Substitutions in a minibinder against a DUF2251 domain-containing protein

The starting design was a helical, 91-residue minibinder modelled against a DUF2251 domain-containing protein from Streptosporangiaceae. It lay across a surface made mostly of target loops, with its first helix supplying much of the contact.

Target sequence: MIVRCVQITGPDGEPIDAYPGVHVGGQYVVLEVYSDAEVYYVRIIGDDDESPGTLWDPSMFETVDPRIPTCWTMTLEDGMLRAAPSSWHRVGFWNDYFDRAPQAVADFEEGKAATLAESTCL

Starting binder sequence: GLPKASREYWLKEFKKGVDWLKEKYPKYAKKLIELLEEIDSKGLEKASEEEINKIINFLKEHFLGLGNSPEFRSALRKGLTAKELLEVARQ

In silico complex, binder last:
Amino acid sequence: MIVRCVQITGPDGEPIDAYPGVHVGGQYVVLEVYSDAEVYYVRIIGDDDESPGTLWDPSMFETVDPRIPTCWTMTLEDGMLRAAPSSWHRVGFWNDYFDRAPQAVADFEEGKAATLAESTCL
Amino acid sequence: GLPKASREYWLKEFKKGVDWLKEKYPKYAKKLIELLEEIDSKGLEKASEEEINKIINFLKEHFLGLGNSPEFRSALRKGLTAKELLEVARQ
Repeated sequence: MIVRCVQITGPDGEPIDAYPGVHVGGQYVVLEVYSDAEVYYVRIIGDDDESPGTLWDPSMFETVDPRIPTCWTMTLEDGMLRAAPSSWHRVGFWNDYFDRAPQAVADFEEGKAATLAESTCL
Repeated sequence: GLPKASREYWLKEFKKGVDWLKEKYPKYAKKLIELLEEIDSKGLEKASEEEINKIINFLKEHFLGLGNSPEFRSALRKGLTAKELLEVARQ
């Protein structure tokens, strides 16, 4: 899945052209889609490819490539929807990743690489 | 406590957002620094839930990206301090 950034809303509610990691007109590989009763966000490979912890508002984007990677699974549990590589669904995965737990780092890199491999073949 | 690697990651991400605010919206950067100074002035080792909510809500309101992350909120609960955020913001 590839999206294009079509709008960014600045701190005063005005349209702006860029924010650290994303710019209007930029195209980005999606790593995860997440939704629950409180939040709805996408995780992307941004402009610097160093900030996987940033969660972006889906209203910023339009779909360019609607294909869902075959390495993803979709889970629906307790009103939570997650679409991401299979190993990323476990409880505490992202906390483990930011704490640099070796298995979480390996799972992240594997899922990211598999997602990228499917996103370059149109 | 908060592991060193997690602390380093979140301070780096916070600096990116603050540097952007300083450049583009210096009024909001000043307000963020004043909020952190107020929290730090209380001398507590750990931010209260009320103080964490103030930081998170400010970040959500001013489009820094971090306010949406449950892992950043978790880092504040685990001991990422207003003093550390303030030190980074003043660079």

Along that helix, binder Y9 and W10 rested against target F98, binder K12 and K16 paired with target E50 and D48, and binder W20 sat among target P11, I16, Y19 and P20. A binder loop containing F63 and L64 also reached target Y19.

All structures were computer models, and binding effects were predicted from them rather than measured. Each round altered the reference, meaning the best design so far, initially the starting design.

Round 1 made the substitution Y25->D in a binder loop, where tyrosine had touched target P11 and hydrogen-bonded to target E14. It appeared inconsequential for predicted binding. Aspartate kept the P11 contact but lost E14 and lay near the like charge of target D12. New contacts from binder L21 and H62 to target P11 may have compensated.

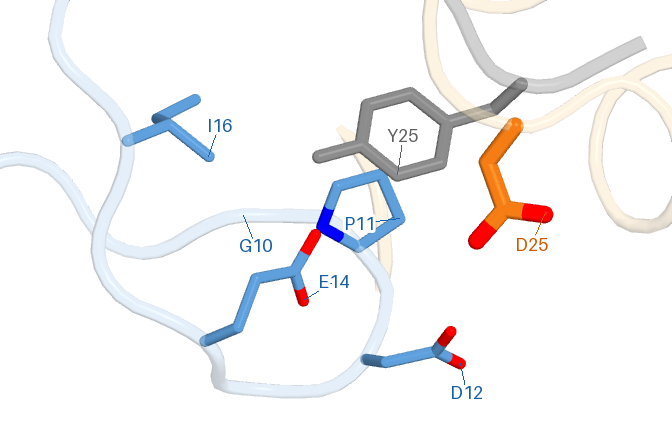
Y25->D near target P11, D12 and E14, with the old side chain gray, the new one orange and target residues blue. Each close-up shows one of several predicted models, with close polar atoms joined by dashes; the text follows the consensus of the predictions, so the two can differ.

Round 2 introduced E71->Q in the fourth helix, where glutamate had lain against target W94, N95 and F98. With it, the binder was predicted to grip the target about as well. Glutamine kept the same partners, suggesting that they did not require a negative charge.

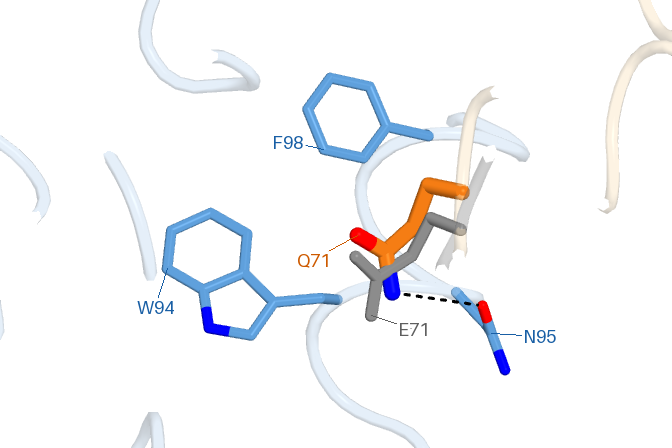
E71->Q beside target W94, N95 and F98.

Round 3 tested W10->M, replacing a tryptophan that had leaned on target F98. The substitution seemed to hurt predicted binding. Methionine still reached F98, while binder E13 stopped packing against target S51. A flexible chain probably covered the target phenylalanine less well than a broad aromatic ring.

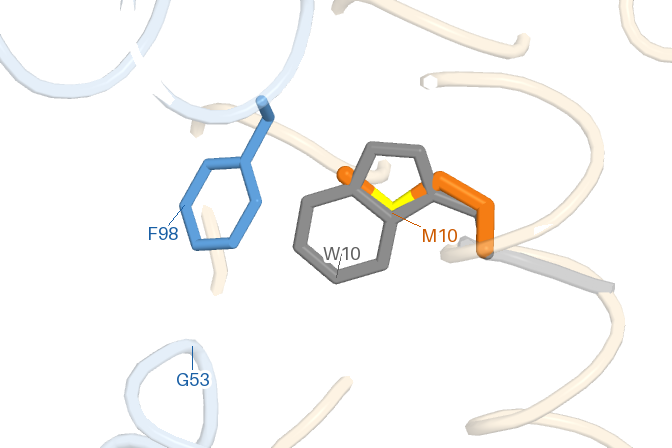
W10->M beside target G53 and F98.

Round 4 made L64->V at a loop position whose backbone had hydrogen-bonded to target Y19. The change appeared neutral for modelled binding. Valine held no lasting contact with the target, so that bond probably contributed little.

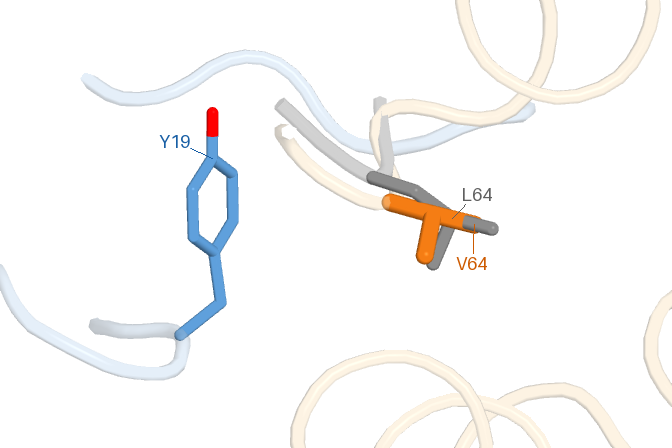
L64->V near target Y19.

Round 5 combined W10->F and W20->A. Binder W10 had contacted target F98, and binder W20 had spanned target P11, I16, Y19 and P20. With this pair, the binder's predicted grip was far worse. Phenylalanine still met F98, but alanine reached only P20, and binder E13 and K16 lost contacts with target S51. Emptying the hydrophobic patch was a plausible cause, although this round alone could not separate the substitutions.

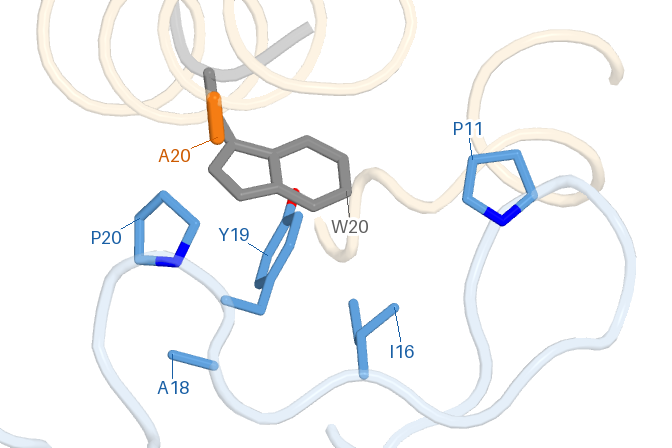
W20->A among target P11, I16, Y19 and P20.

Round 6 introduced A5->I in the first helix, where alanine had touched target R100. It seemed not to matter for predicted binding. Isoleucine kept that contact, and binder N68 gained one with target L55, but the extra bulk apparently found little more to bury.

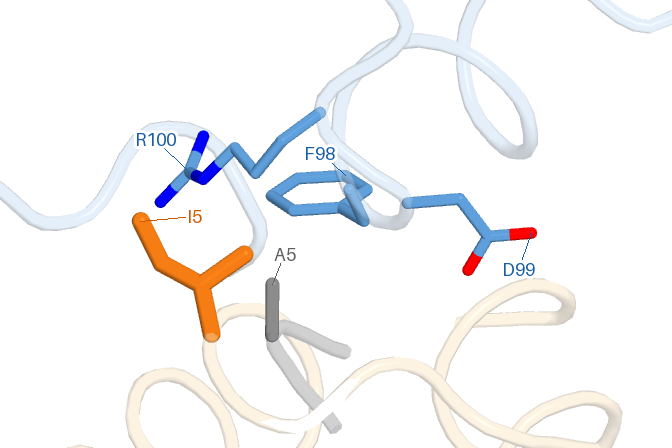
A5->I near target F98, D99 and R100.

Round 7 paired Y9->L with K16->N. The tyrosine had touched target F98 and hydrogen-bonded to the backbone of target G53, while the lysine had bonded to target D48 and S51. The pair appeared to leave computed binding about unchanged. Leucine met target F98 and R100, asparagine had no stable partner, and binder K12 lost its salt bridge to target E50. These polar links may have been worth little in competition with water, or new packing may have offset their loss.

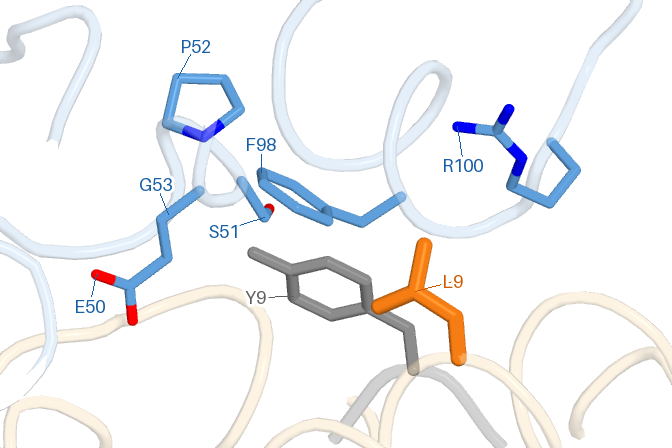
Y9->L near target G53, F98 and R100.

Round 8 tested L64->F, again replacing the leucine whose backbone had bonded to target Y19. With it, the binder was expected to hold the target about equally well. Phenylalanine only grazed Y19, which, like the valine result, suggested that this side chain supplied little of the interface.

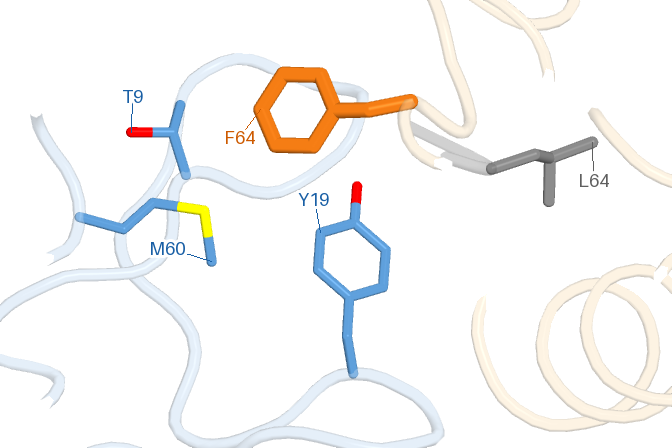
L64->F near target T9, Y19 and M60.

Round 9 made W10->F alone, at the contact with target F98. It seemed to make no appreciable difference to predicted binding. Phenylalanine preserved the contact and, unlike methionine, was tolerated, consistent with a preference for an aromatic ring. This pointed to W20->A as the main source of the large loss in round 5.

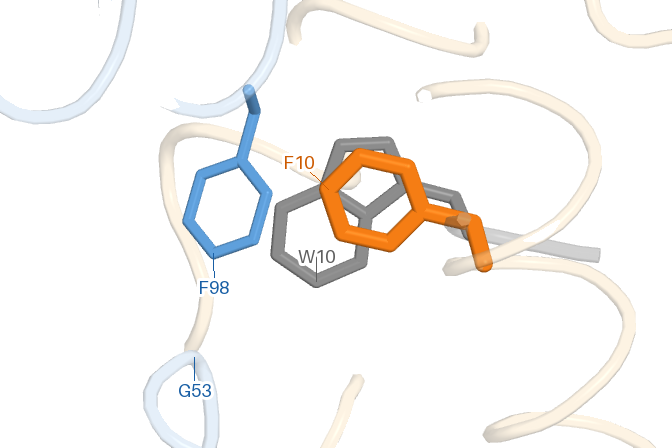
W10->F beside target G53 and F98.

Round 10 introduced S6->K in the first helix, where serine had only brushed target F98 and D99. It appeared inconsequential for modelled binding. Lysine lay against both and formed a salt bridge with D99, but binder P3 and E71 lost contact with target D99 and N95, respectively, perhaps cancelling the gain.

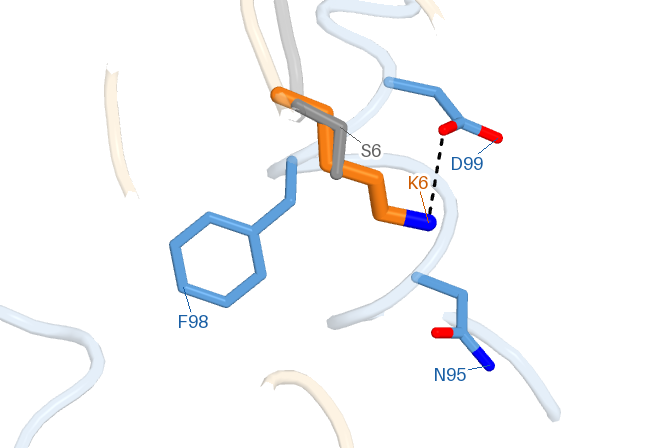
S6->K near target N95, F98 and D99.

Round 11 tested G65->S at a loop glycine that had lightly touched target T54 and L55. With serine, the predicted grip stayed about the same. Its backbone hydrogen-bonded to target Y19, but the small side chain apparently added no useful packing.

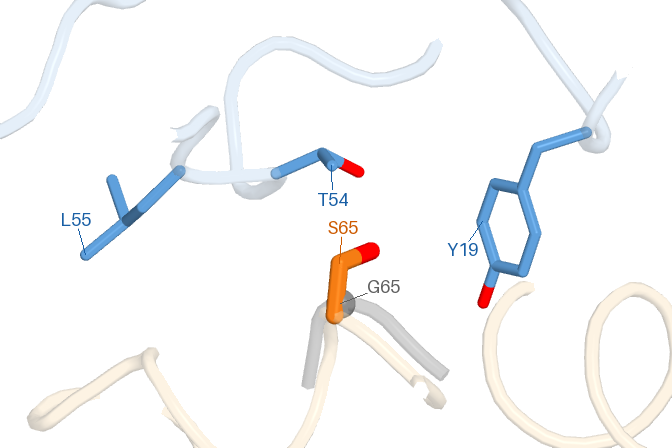
G65->S near target Y19, T54 and L55.

Round 12 made N68->Y in the same loop, where asparagine had rested on target Y41 and hydrogen-bonded to it. The substitution seemed not to affect computed binding. Tyrosine gave up Y41 and only skimmed target L55, suggesting that the Y41 contact was dispensable.

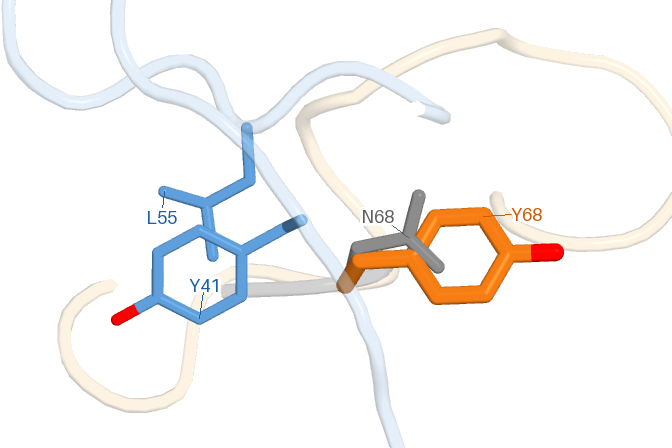
N68->Y near target Y41 and L55.

Round 13 combined Y25->K and P70->M. The tyrosine had contacted target P11 and E14, and the proline, in the fourth helix, had grazed target L55. Together they appeared neutral for predicted binding. Lysine kept P11 and formed salt bridges with target D12 and E14, while methionine made no persistent contact. Neither charge tried at binder position 25 had brought a gain, possibly because water screened these acidic residues.

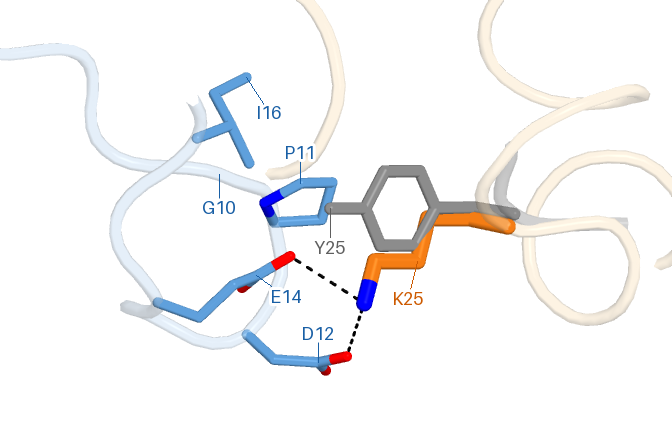
Y25->K near target P11, D12 and E14.

Round 14, still on the starting design, introduced F63->H where phenylalanine had lain against target Y19. With it, the binder was predicted to grip the target better, and this variant became the reference. Histidine lay instead along target T9, G10 and P11, and neighbouring binder H62 packed against P11 and hydrogen-bonded to its backbone. The smaller, more polar ring probably suited the exposed backbone of this target loop.

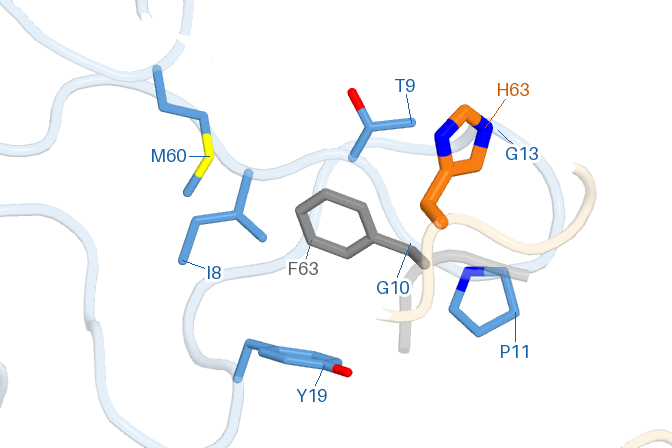
F63->H near target T9, G10, P11 and Y19.

Round 15 tested G65->Y. In the new reference, the glycine backbone had hydrogen-bonded to target Y19. The substitution seemed to help predicted binding and was carried forward. Tyrosine kept that bond and settled against target Y19, W56 and M60, while binder N68 gained contacts with target L55. The ring probably filled a hydrophobic site beyond the reach of glycine or serine, although serine had been tested before F63->H.

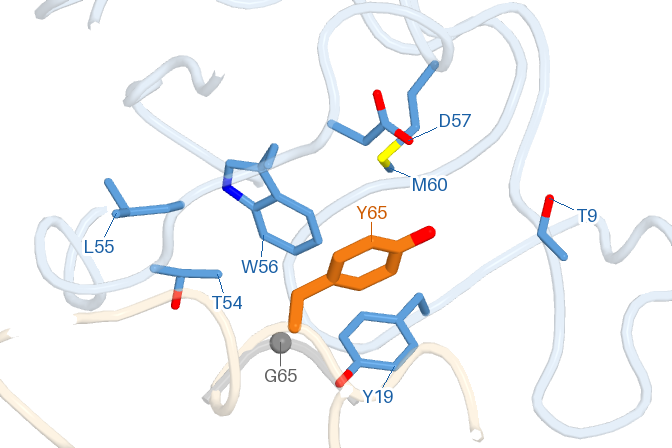
G65->Y among target Y19, L55, W56 and M60.

Round 16 paired G17->T with K78->R. The glycine, in the first helix, had lacked a stable target contact, and the lysine, in the fourth, had just reached target N95 and D99. The pair appeared beneficial to predicted binding, and both entered the reference. Threonine brushed target Y19, arginine formed a salt bridge with target D99, and binder S6 and L21 gained packing on target F98 and P11, respectively. The salt bridge or a helix steadied by losing glycine could have contributed, but neither substitution was tested alone.

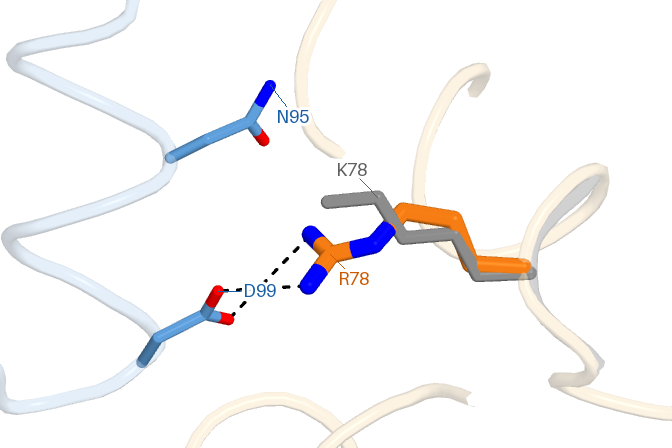
K78->R near target N95 and D99.

Round 17 combined L64->Y and R78->K. The leucine had made glancing contact with target P11 and Y19, and the arginine had paired with target D99. With these substitutions, the modelled grip was far worse, and neither was kept. Tyrosine lay against P11 and lysine retained the salt bridge, but binder S6 lost its packing on target F98 and its hydrogen bond to target D99. Tyrosine may have crowded the remodelled loop, or lysine may have supported the S6 region less well. The contacts did not clearly explain so large a loss.

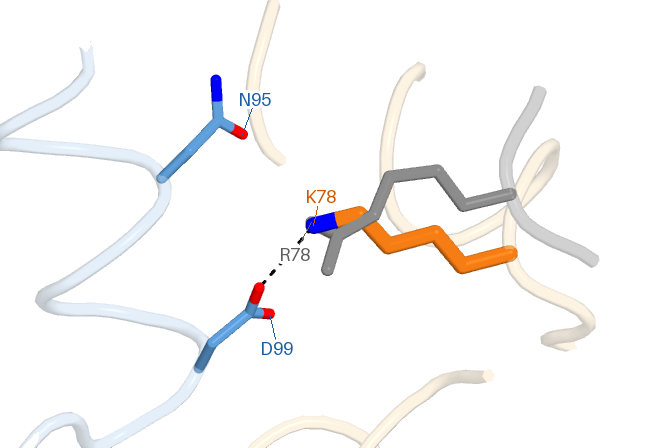
R78->K near target N95 and D99.

Round 18 made E71->D, shortening a side chain that had touched target W94, N95 and F98. It seemed not to matter for predicted binding, and the reference stood. Aspartate reached only F98, suggesting that length here, like charge in round 2, was of little importance.

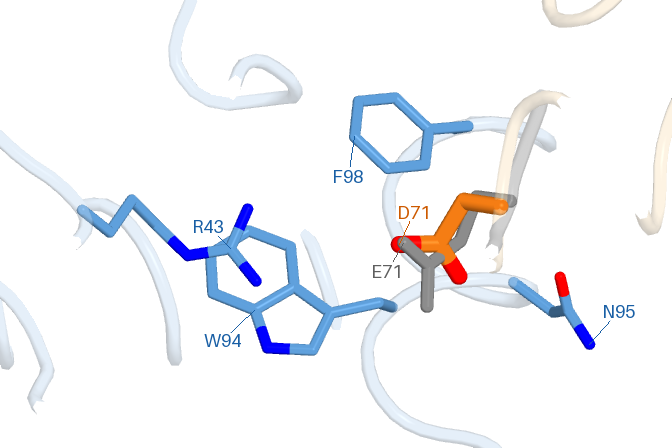
E71->D near target R43, W94, N95 and F98.

The best design overall came from round 16 and carried G17->T, F63->H, G65->Y and K78->R. Its predicted binding was far better than that of the starting design, and its interface was modelled with confidence.

Final binder sequence: GLPKASREYWLKEFKKTVDWLKEKYPKYAKKLIELLEEIDSKGLEKASEEEINKIINFLKEHHLYLGNSPEFRSALRRGLTAKELLEVARQ

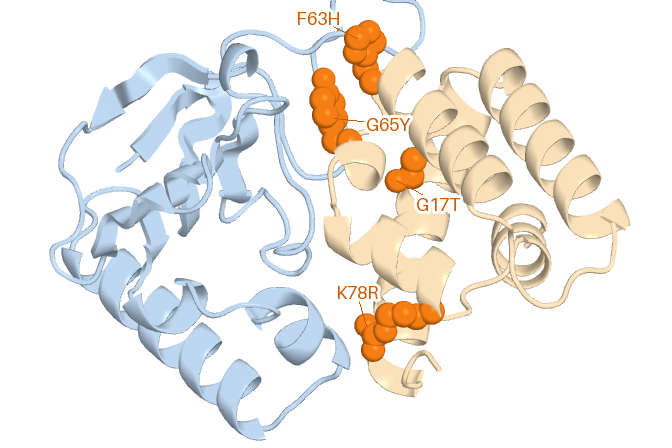
The final complex, with the target pale blue, the binder pale orange and side chains that differ from the start as orange spheres.

Taken together, the predictions favored aromatic side chains on the target's hydrophobic patches: tryptophan at binder position 20 against target P11, I16, Y19 and P20, tryptophan or phenylalanine at position 10 against target F98, and tyrosine at position 65 against target Y19, W56 and M60. They preferred histidine to phenylalanine at binder position 63, beside target T9 and G10. They also favored binder T17 and R78 as a pair, with the arginine facing target D99.

Binder positions 5, 6, 9, 16, 25, 68, 70 and 71 tolerated the substitutions tried, and an added salt bridge did not reliably improve predicted binding. The predictions argued against replacing the ring at binder position 10 with a flexible chain, cutting binder W20 down to a small residue, and combining L64->Y with R78->K.